Interviewer: The target is a GFA family protein from Alphaproteobacteria: MTSEITGGCLCGGVRYRASGTPLNSRICHCRQCQKAVGAAFNARILFPADQVHLEGRHKTRHSSSDLLRGFCPDCGTSVFTHRLSSDWISVTAGSLDRP

The starting minibinder is: SELRRYYRPLVIIGAALEDFAREYFRRRGPSTSRYFNAALAAAGRELARELGFENFIVEVDEEDEEEARRILREDPEIREIFESVRRRYVRRHQ

In silico complex, binder last:
């Protein structure tokens, strides 16, 4: 069986499955991350974008020309961030099912 | 499993930075300044390096990168705060 990392938003409307080895994990103290997640820092785990499968209705918002932040429009949970130039997707640590 | 290797540094550094912030606030009062954010980033980066977290990154606003790179060297009080936290976490996690 292939190990999958799963998670999603508070209400269950946005879900993801990630396969393979993460690229890295990170903590970001920039102001945009602080505002996006409502916390002192944004903790995330990064995967190549083609290893992350999103389900459900999510919305995205550009933080810059190169960065999309994904969230659940129903409950507001910040779920993922997509860096377009490097084609990775990060998931927020708080959205993980079994950290 | 693979997830724990990437998740564990988030928990350890996150906890250490809470301890750092508490001591920072004790000495300098509460702060939401860019200087405080640079100090947090510098502390997190240095602790992550010492604990061997090679696939772990600490980010800060681009305009604060230079200060984050030099603050531990140039501010003795920030260095002192870092050392107090470092002793607890290096011993605990090595």
């Amino acid at each position: 069986m292939t190990s999958e990392i799963t998670g999603g938003c508070l209400c269950g409307g946005v879900r993801y499955r990630a396969s393979g080895t993460p690229l890295n994990s990170r903590i970001c103290h920039c102001r945009q991350c602080q505002k996006a997640v409502g916390a002192a820092f944004n903790a995330r785990i990064l995967f190549p974008a083609d290893q992350v499968h999103l389900e459900g209705r999510h919305k995205t918002r550009h933080s810059s020309s190169d960065l999309l932040r994904g969230f659940c429009p129903d409950c507001g949970t910040s779920v993922f961030t997509h860096r377009l130039s490097s084609d990775w997707i990060s998931v927020t640590a708080g959205s993980l099912d079994r950290p | 499993s693979e997830l724990r290797r990437y998740y564990r540094p988030l928990v350890i550094i996150g906890a250490a930075l809470e301890d750092f912030a508490r001591e920072y606030f004790r000495r300098r009062g509460p702060s939401t300044s860019r200087y405080f954010n640079a100090a947090l980033a510098a502390a997190g980066r240095e602790l992550a390096r010492e604990l061997g977290f090679e696939n772990f990154i600490v980010e800060v606003d681009e305009e604060d990168e230079e200060e984050a790179r030099r603050i531990l060297r140039e501010d003795p009080e920030i260095r002192e705060i870092f050392e107090s936290v470092r002793r607890r976490y290096v011993r605990r996690h090595q």

Designer: Every structure and binding outcome here is a prediction, with no measured affinity behind it.

Interviewer: The first mutant is Y7->I/D61->A. Binder Y7, in the first helix, rests on target I45, A93, L96 and P99, while loop residue D61 touches target C30 and hydrogen-bonds to the R31 backbone. What happens to binding?

Designer: Predicted binding erodes. I7 reaches only target I45 and L96, and A61 loses the hydrogen bond. Both side chains may be too short, so the starting design remains the running best.

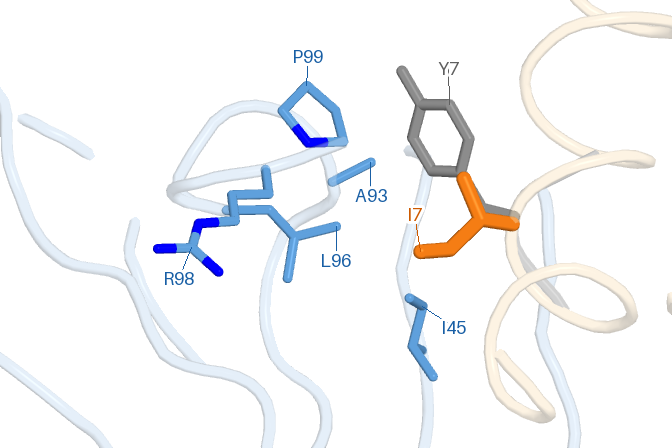
Y7->I beside target I45, A93, L96 and P99, with the old side chain gray, the new one orange and target residues blue. The close-ups each come from a single predicted structure, whose polar contacts are dashed; some don't hold up in repeat predictions, and the text doesn't count them.

Interviewer: Next is Y6->D/L10->F/E59->D/V60->F. Helix residues Y6 and L10 cover target P22, I27, I45 and their neighbors, loop residue E59 forms salt bridges with target R26 and R44, and V60 grazes target C30. Does this bind more tightly?

Designer: No, far less tightly in the prediction, and no reliable bound structure emerges. A charge in place of a packed ring could be costly, but no single change can be blamed.

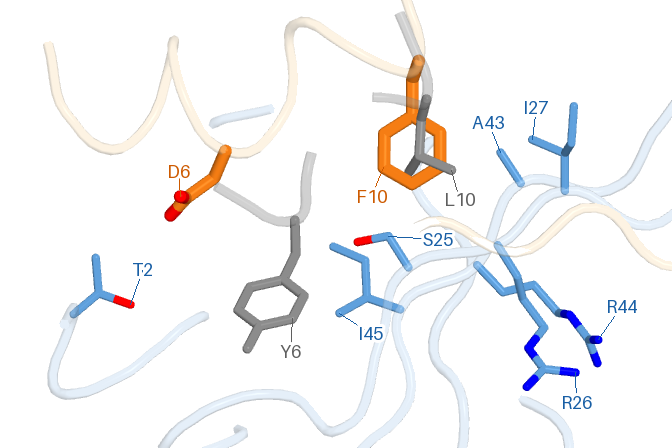
L10->F and Y6->D near target S25, I27, A43 and I45.

Interviewer: Binder N55 and I57 lie against target N24 and pair with the backbone of the target's S25 to I27 strand. Does N55->D/I57->E undermine the running best?

Designer: Yes, it is predicted to. The backbone pairing survives and E57 gains a salt bridge with target R26, but it leaves N24. The charge may not repay the lost nonpolar packing.

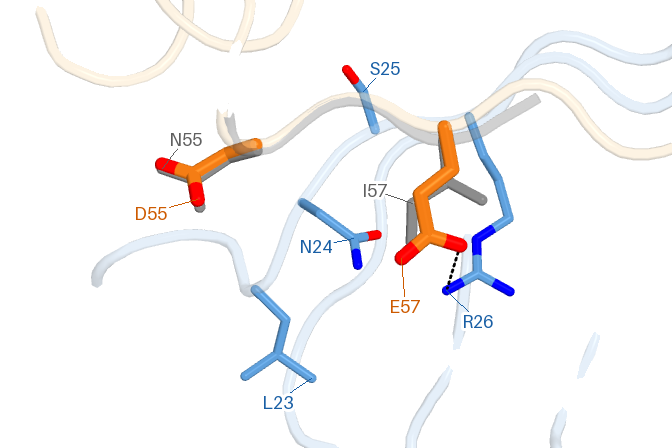
I57->E and N55->D near target N24, S25 and R26.

Interviewer: At the start of the first helix, E2 skims target T21 and L3 contacts target I5. How does E2->L/L3->Q affect affinity?

Designer: It probably lowers the computed affinity. L2 finds target S3 and P22, but Q3 trades I5 for P99. A polar amide may suit this greasy patch poorly.

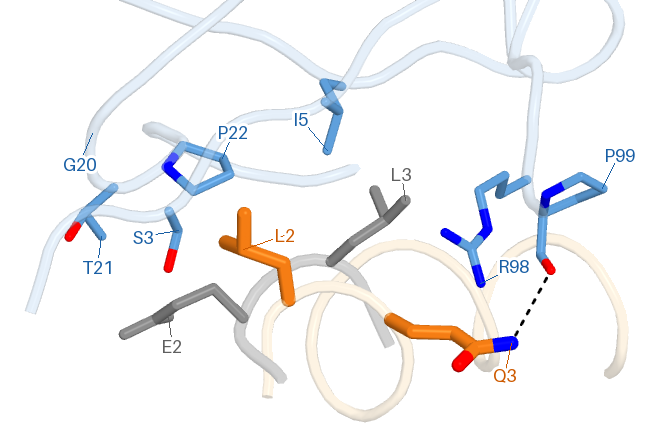
E2->L and L3->Q near target S3, I5, P22 and P99.

Interviewer: Take L3->F/I57->T/V58->L/E59->D. L3 meets target I5, I57 lies on target N24 and R26, V58 brushes target I27 and H29, and E59 bridges both target arginines. Beneficial, detrimental or neutral?

Designer: Detrimental, as modelled. F3 and L58 add packing, and T57 hydrogen-bonds to target N24. However, T57 no longer covers target R26 and D59 misses R44, which may outweigh the gains.

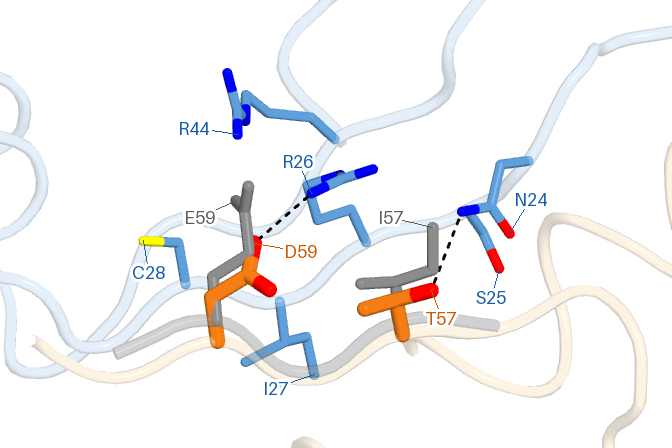
E59->D and I57->T near target N24, R26 and R44.

Interviewer: L40, in the binder's second helix, touches target H29, and I57 covers target N24 and R26. What does L40->F/I57->E do?

Designer: It weakens predicted binding, although F40 also reaches target F41 and E57 bonds with target N24 and R26. The contacts don't explain the loss, but glutamate at 57 is again involved.

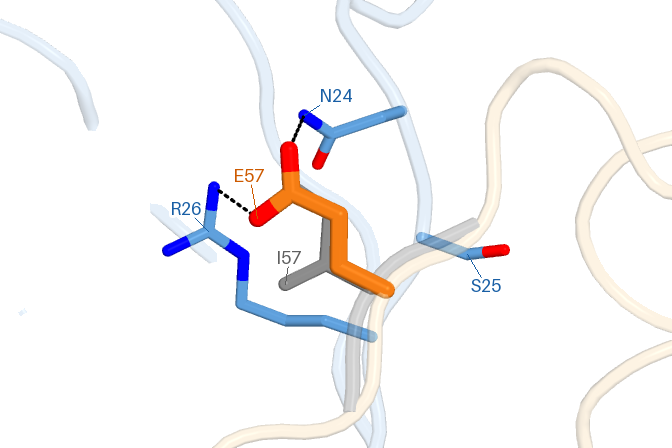
I57->E near target N24, S25 and R26.

Interviewer: G14, in the first helix, sits just off target I27 and F41, and N55 adjoins target N24 and S25. Is G14->Y/N55->Q a tighter binder?

Designer: No, it is expected to be looser. Q55 keeps the old contacts and Y14 reaches target F41, but binder I13 comes off target I27. The ring may prop the helix away.

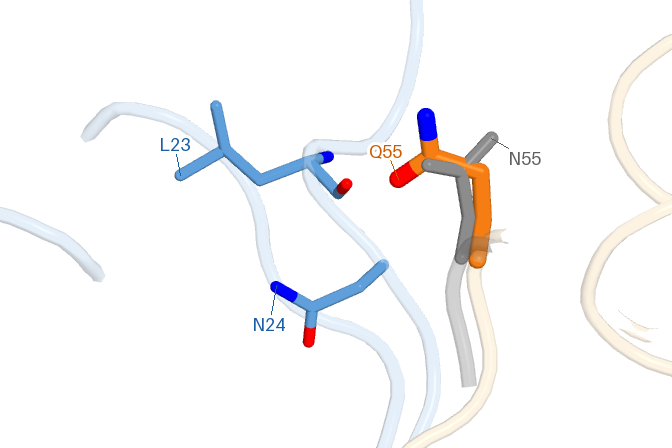
N55->Q beside target L23 and N24.

Interviewer: L3 touches target I5, and V60 hardly reaches target C30. Does L3->Y/V60->Y undermine what already works?

Designer: No, the prediction is that it builds on it, making this the running best. Y3 spreads over target S3, E4, I5, P22 and F47 and hydrogen-bonds to the S3 and G20 backbones. Elsewhere, binder L17 gains target H29. Y60 makes little contact, so Y3 is the likelier contributor, though it isn't tested alone.

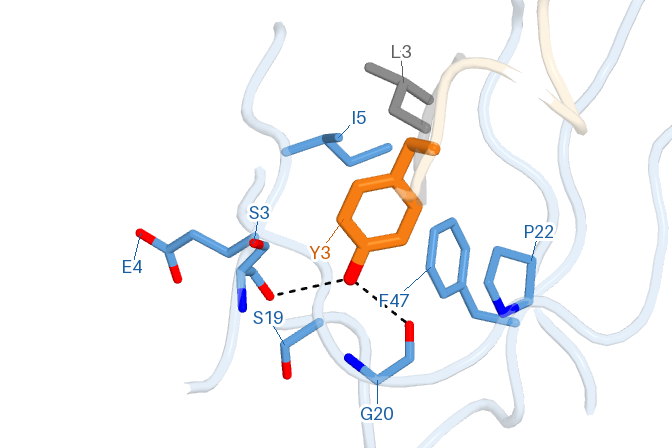
L3->Y among target S3, I5, G20, P22 and F47.

Interviewer: G14 is still near target I27 and F41, and E59 pairs with target R26 and R44. What does G14->A/E59->I do to affinity?

Designer: It probably lowers it sharply, going by the prediction. I59 keeps the backbone bonds but cannot form salt bridges, a likely cost. A14 touches target F41, and binder L17 shifts from target H29 to F41.

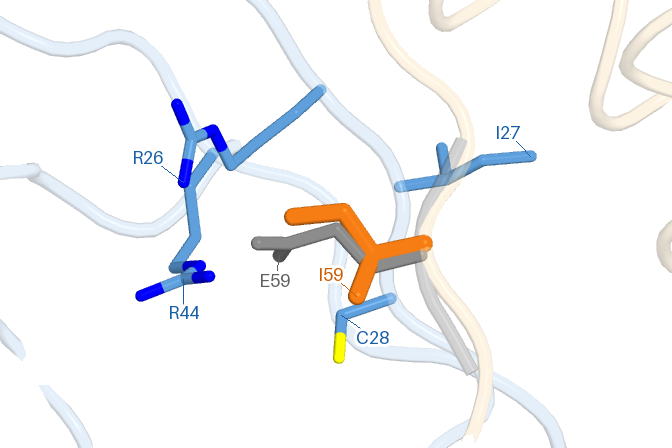
E59->I near target R26, C28 and R44.

Interviewer: Now label Y7->F/N37->Q/I57->E/E59->D. Y7 rests on target L96 and P99, and N37, in the second helix, hydrogen-bonds to target H29 and Q34. I57 and E59 both lie on target R26.

Designer: The predicted label is detrimental. F7 keeps its packing, and this time D59 bridges both arginines. But Q37 loses the hydrogen bonds, E57 leaves target N24, and binder F56 slips off target S25 and R26. Any of these could matter.

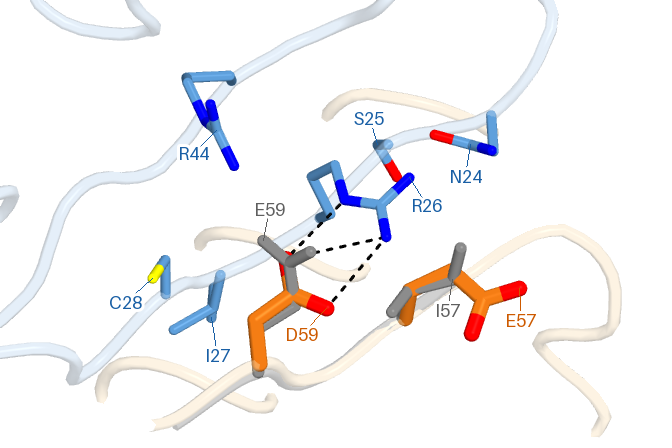
E59->D and I57->E near target N24, R26 and R44.

Interviewer: Consider Y3->L/L10->I/L40->R/N55->T. Y3 fills the patch around target I5, L10 touches target S25, R26 and A43, L40 meets target H29, and N55 meets target N24 and S25. How does binding respond?

Designer: Predicted binding gets a boost, and all four changes enter the running best. L3 settles on target I5 and L96, I10 swaps target R26 for I27, T55 holds the same contacts, and R40 only skims target H29. Binder Y6 regains a hydrogen bond to the target P22 backbone. The helix may sit better, but evidently Y3's broad footprint is dispensable.

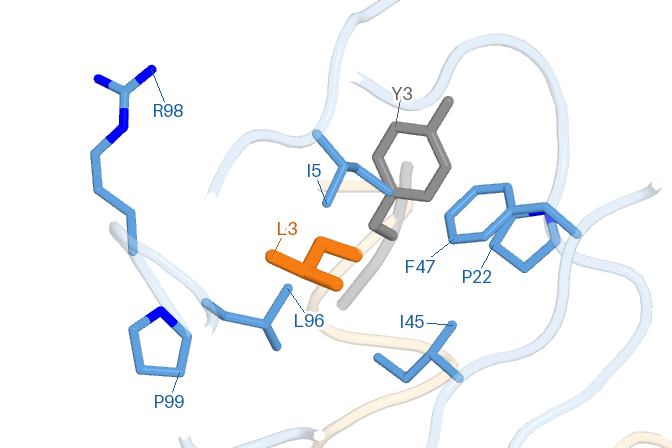
Y3->L near target I5, P22, F47 and L96.

Interviewer: G14 barely reaches the target, and E18, one helical turn on, has no lasting contact. Does G14->K/E18->K bind more tightly?

Designer: No, much less tightly in the model. K14 meets target F41 and K18 finds no partner, while binder L17 and A41 lose target H29 and binder V58 loses target I27. That suggests crowding at 14, although the added positive charge could also contribute.

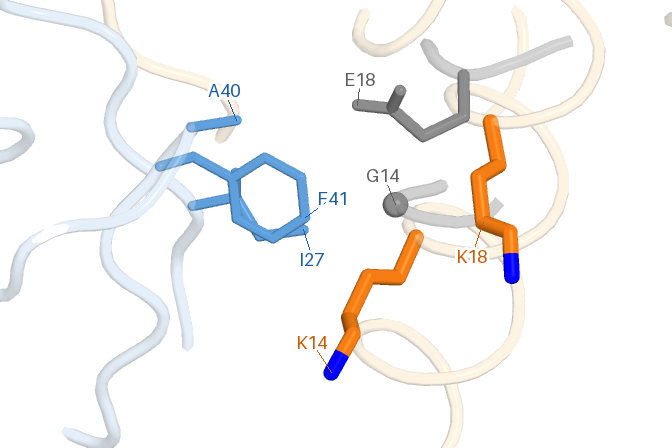
G14->K and E18->K near target I27, A40 and F41.

Interviewer: With G14 close to target F41, and I57 on target N24 and R26, does G14->M/I57->W undermine the running best?

Designer: Yes, severely, the prediction says. W57 gives up target R26, M14 contacts target F41, and binder L17 again leaves target H29. Every replacement for G14 so far belongs to a weaker mutant, hinting that the helix needs that clearance.

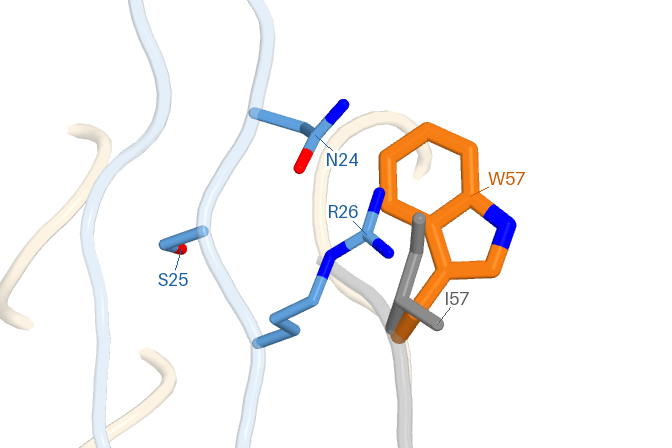
I57->W near target N24, S25 and R26.

Interviewer: R40 skims target H29, and D61 touches target C30. How does R40->Y/D61->E affect affinity?

Designer: Computed affinity probably falls. Y40 rests on target H29 and E61 adds a hydrogen bond to the target R31 backbone, but binder I13 and L17 lose target I27 and H29. The local gains may come at the first helix's expense.

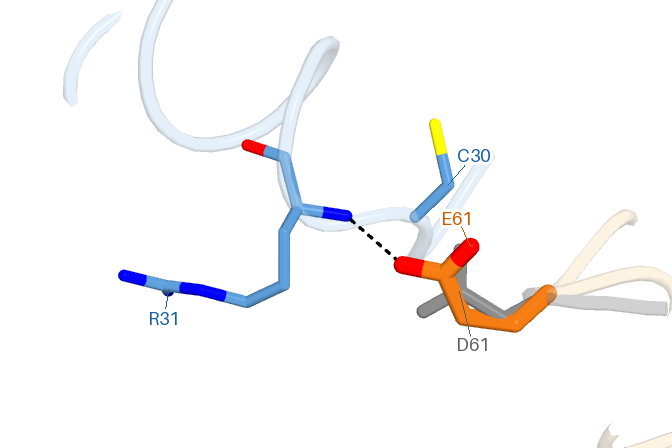
D61->E beside target C30 and R31.

Interviewer: V58, on the binder's strand, contacts target I27, and E59 holds target R26 and R44. Which label fits V58->R/E59->Q?

Designer: Strongly detrimental, by prediction. R58 hardly contacts target I27. Q59 hydrogen-bonds to target R44 but loses both salt bridges and the backbone bond to H29. As with I59, the missing negative charge is a plausible cause.

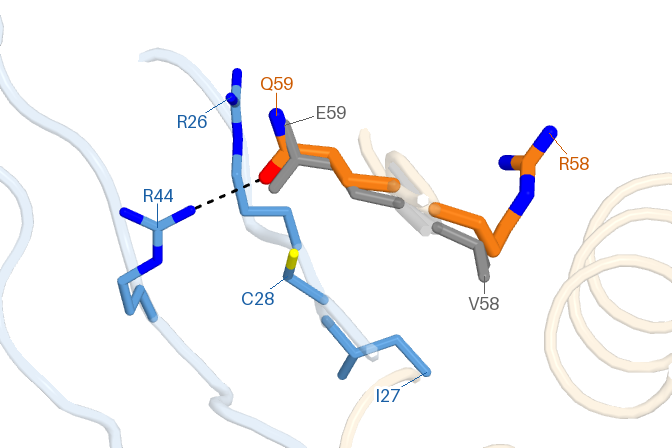
E59->Q and V58->R near target R26, I27 and R44.

Interviewer: Y6 lies across target P22, N24, S25 and I45, hydrogen-bonding to the P22 backbone, while D61 touches target C30. What does Y6->F/D61->E do?

Designer: It strengthens predicted binding and becomes the running best. F6 forfeits that hydrogen bond but keeps the packing and adds target T21. E61 stays on target C30, and binder R40 closes on target H29. The ring seems to matter more than its hydroxyl, though the two changes can't be separated.

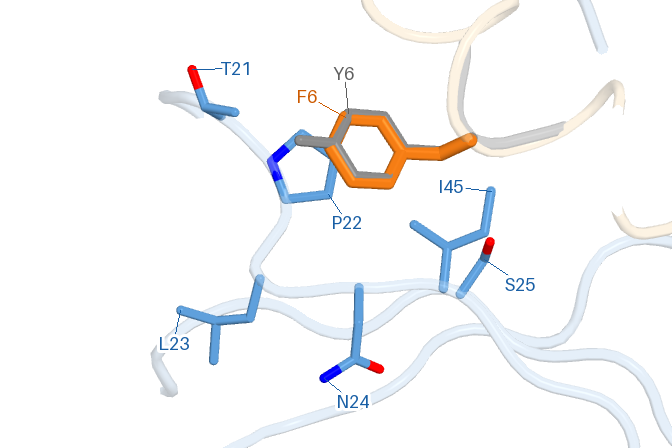
Y6->F among target T21, P22, N24, S25 and I45.

Interviewer: How about L3->W/R40->T/I57->D/V58->K? L3 touches target I5 and L96, R40 touches target H29, and I57 and V58 line the target strand from N24 to I27. Is it tighter?

Designer: No, it is predicted to be far looser, with no dependable placement on the target. Charging two nonpolar strand positions may disrupt the pairing, but there are no contacts to confirm it.

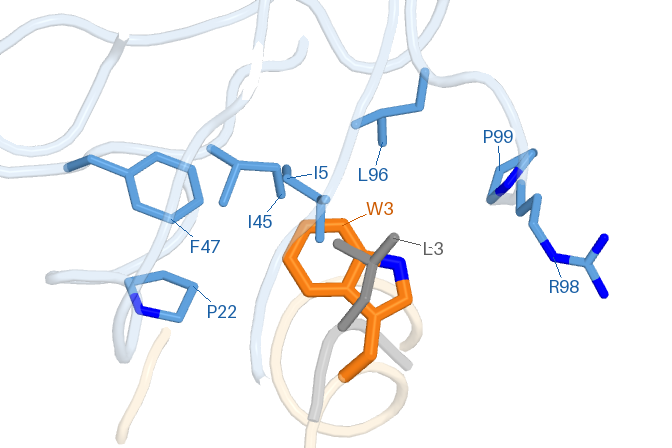
L3->W near target I5, P22, F47 and L96.

Interviewer: In L3->V/F6->A/E18->M/E61->V, the old L3 meets target I5 and L96, F6 spans target T21 to S25 and I45, E18 brushes target F41, and E61 meets target C30. Does it undermine the running best?

Designer: Yes, according to the model. V3 keeps its contacts, but A6 packs only against target P22 and I45, and M18 and V61 scarcely reach the target. Binder T55 also loses its backbone bond to target S25. Removing the ring may loosen the neighboring strand pairing.

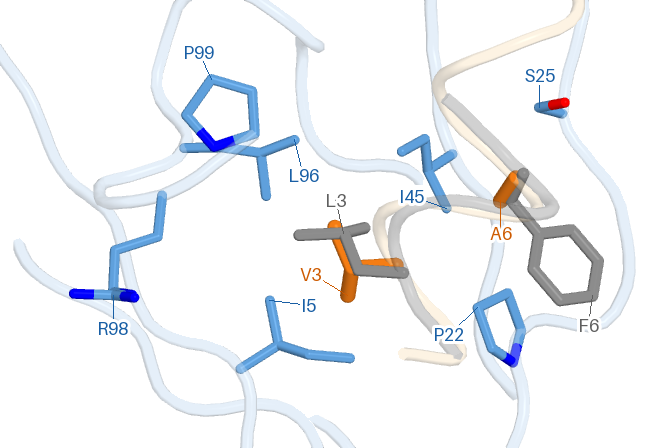
F6->A and L3->V near target I5, P22, S25 and I45.

Interviewer: E2 hydrogen-bonds to target T21, Y7 covers target A93, L96 and P99, R40 meets target H29, and T55 meets target N24 and S25. How does E2->Y/Y7->V/R40->Y/T55->N affect affinity?

Designer: Predicted affinity probably drops a long way. Y2 and Y40 add packing and N55 matches T55, but Y2 loses the hydrogen bond, V7 retains only target P99, and binder L17 leaves target H29. As with I7, a smaller side chain may leave the nonpolar patch underfilled.

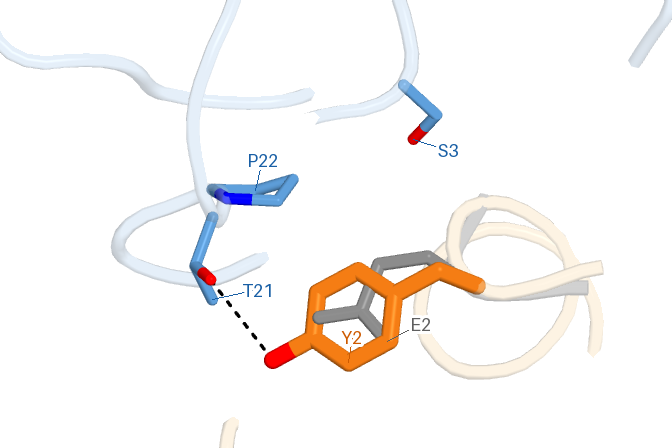
E2->Y near target S3, T21 and P22.

Interviewer: Which design is best overall?

Designer: The one carrying Y6->F/L10->I/L40->R/N55->T/V60->Y/D61->E relative to the start. It is predicted to bind far better, with a confidently modelled interface: SELRRFYRPIVIIGAALEDFAREYFRRRGPSTSRYFNAARAAAGRELARELGFETFIVEYEEEDEEEARRILREDPEIREIFESVRRRYVRRHQ

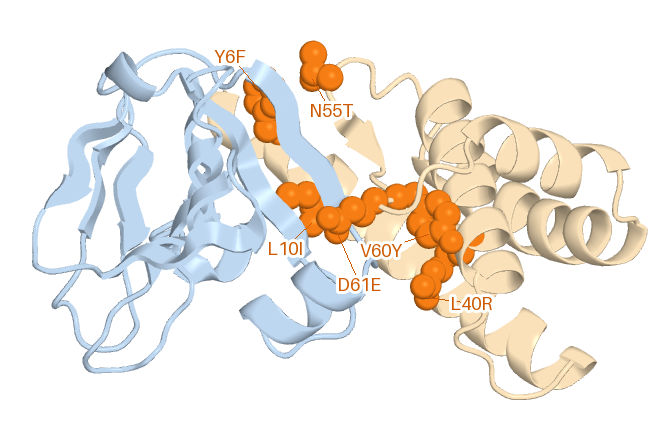
The final complex, with the target pale blue, the binder pale orange and side chains that differ from the start as orange spheres.

Interviewer: What does this target want from a binder?

Designer: The predictions favor backbone pairing with target S25 and I27, with a nonpolar helix packed alongside. Along the paired segment, they favor isoleucine at binder 57 over target N24 and R26, nonpolar F56 and V58 against target I27, and glutamate at 59 facing target R26 and R44.

On the helix, they favor leucine at 3 near target I5 and L96, an aromatic ring at 6 over target P22 and I45, and tyrosine at 7 against target L96 and P99. Aliphatic side chains at 10, 13 and 17 cover target I27 and H29, with glycine at 14 leaving room. Binder R40 and E61 add contacts with target H29 and C30.

They disfavor enlarging 14, shrinking 6 or 7, charging 57 or 58, and neutralizing 59. These changes all come in combination with others, so each preference is an inference, and extra contacts alone do not ensure better predicted binding.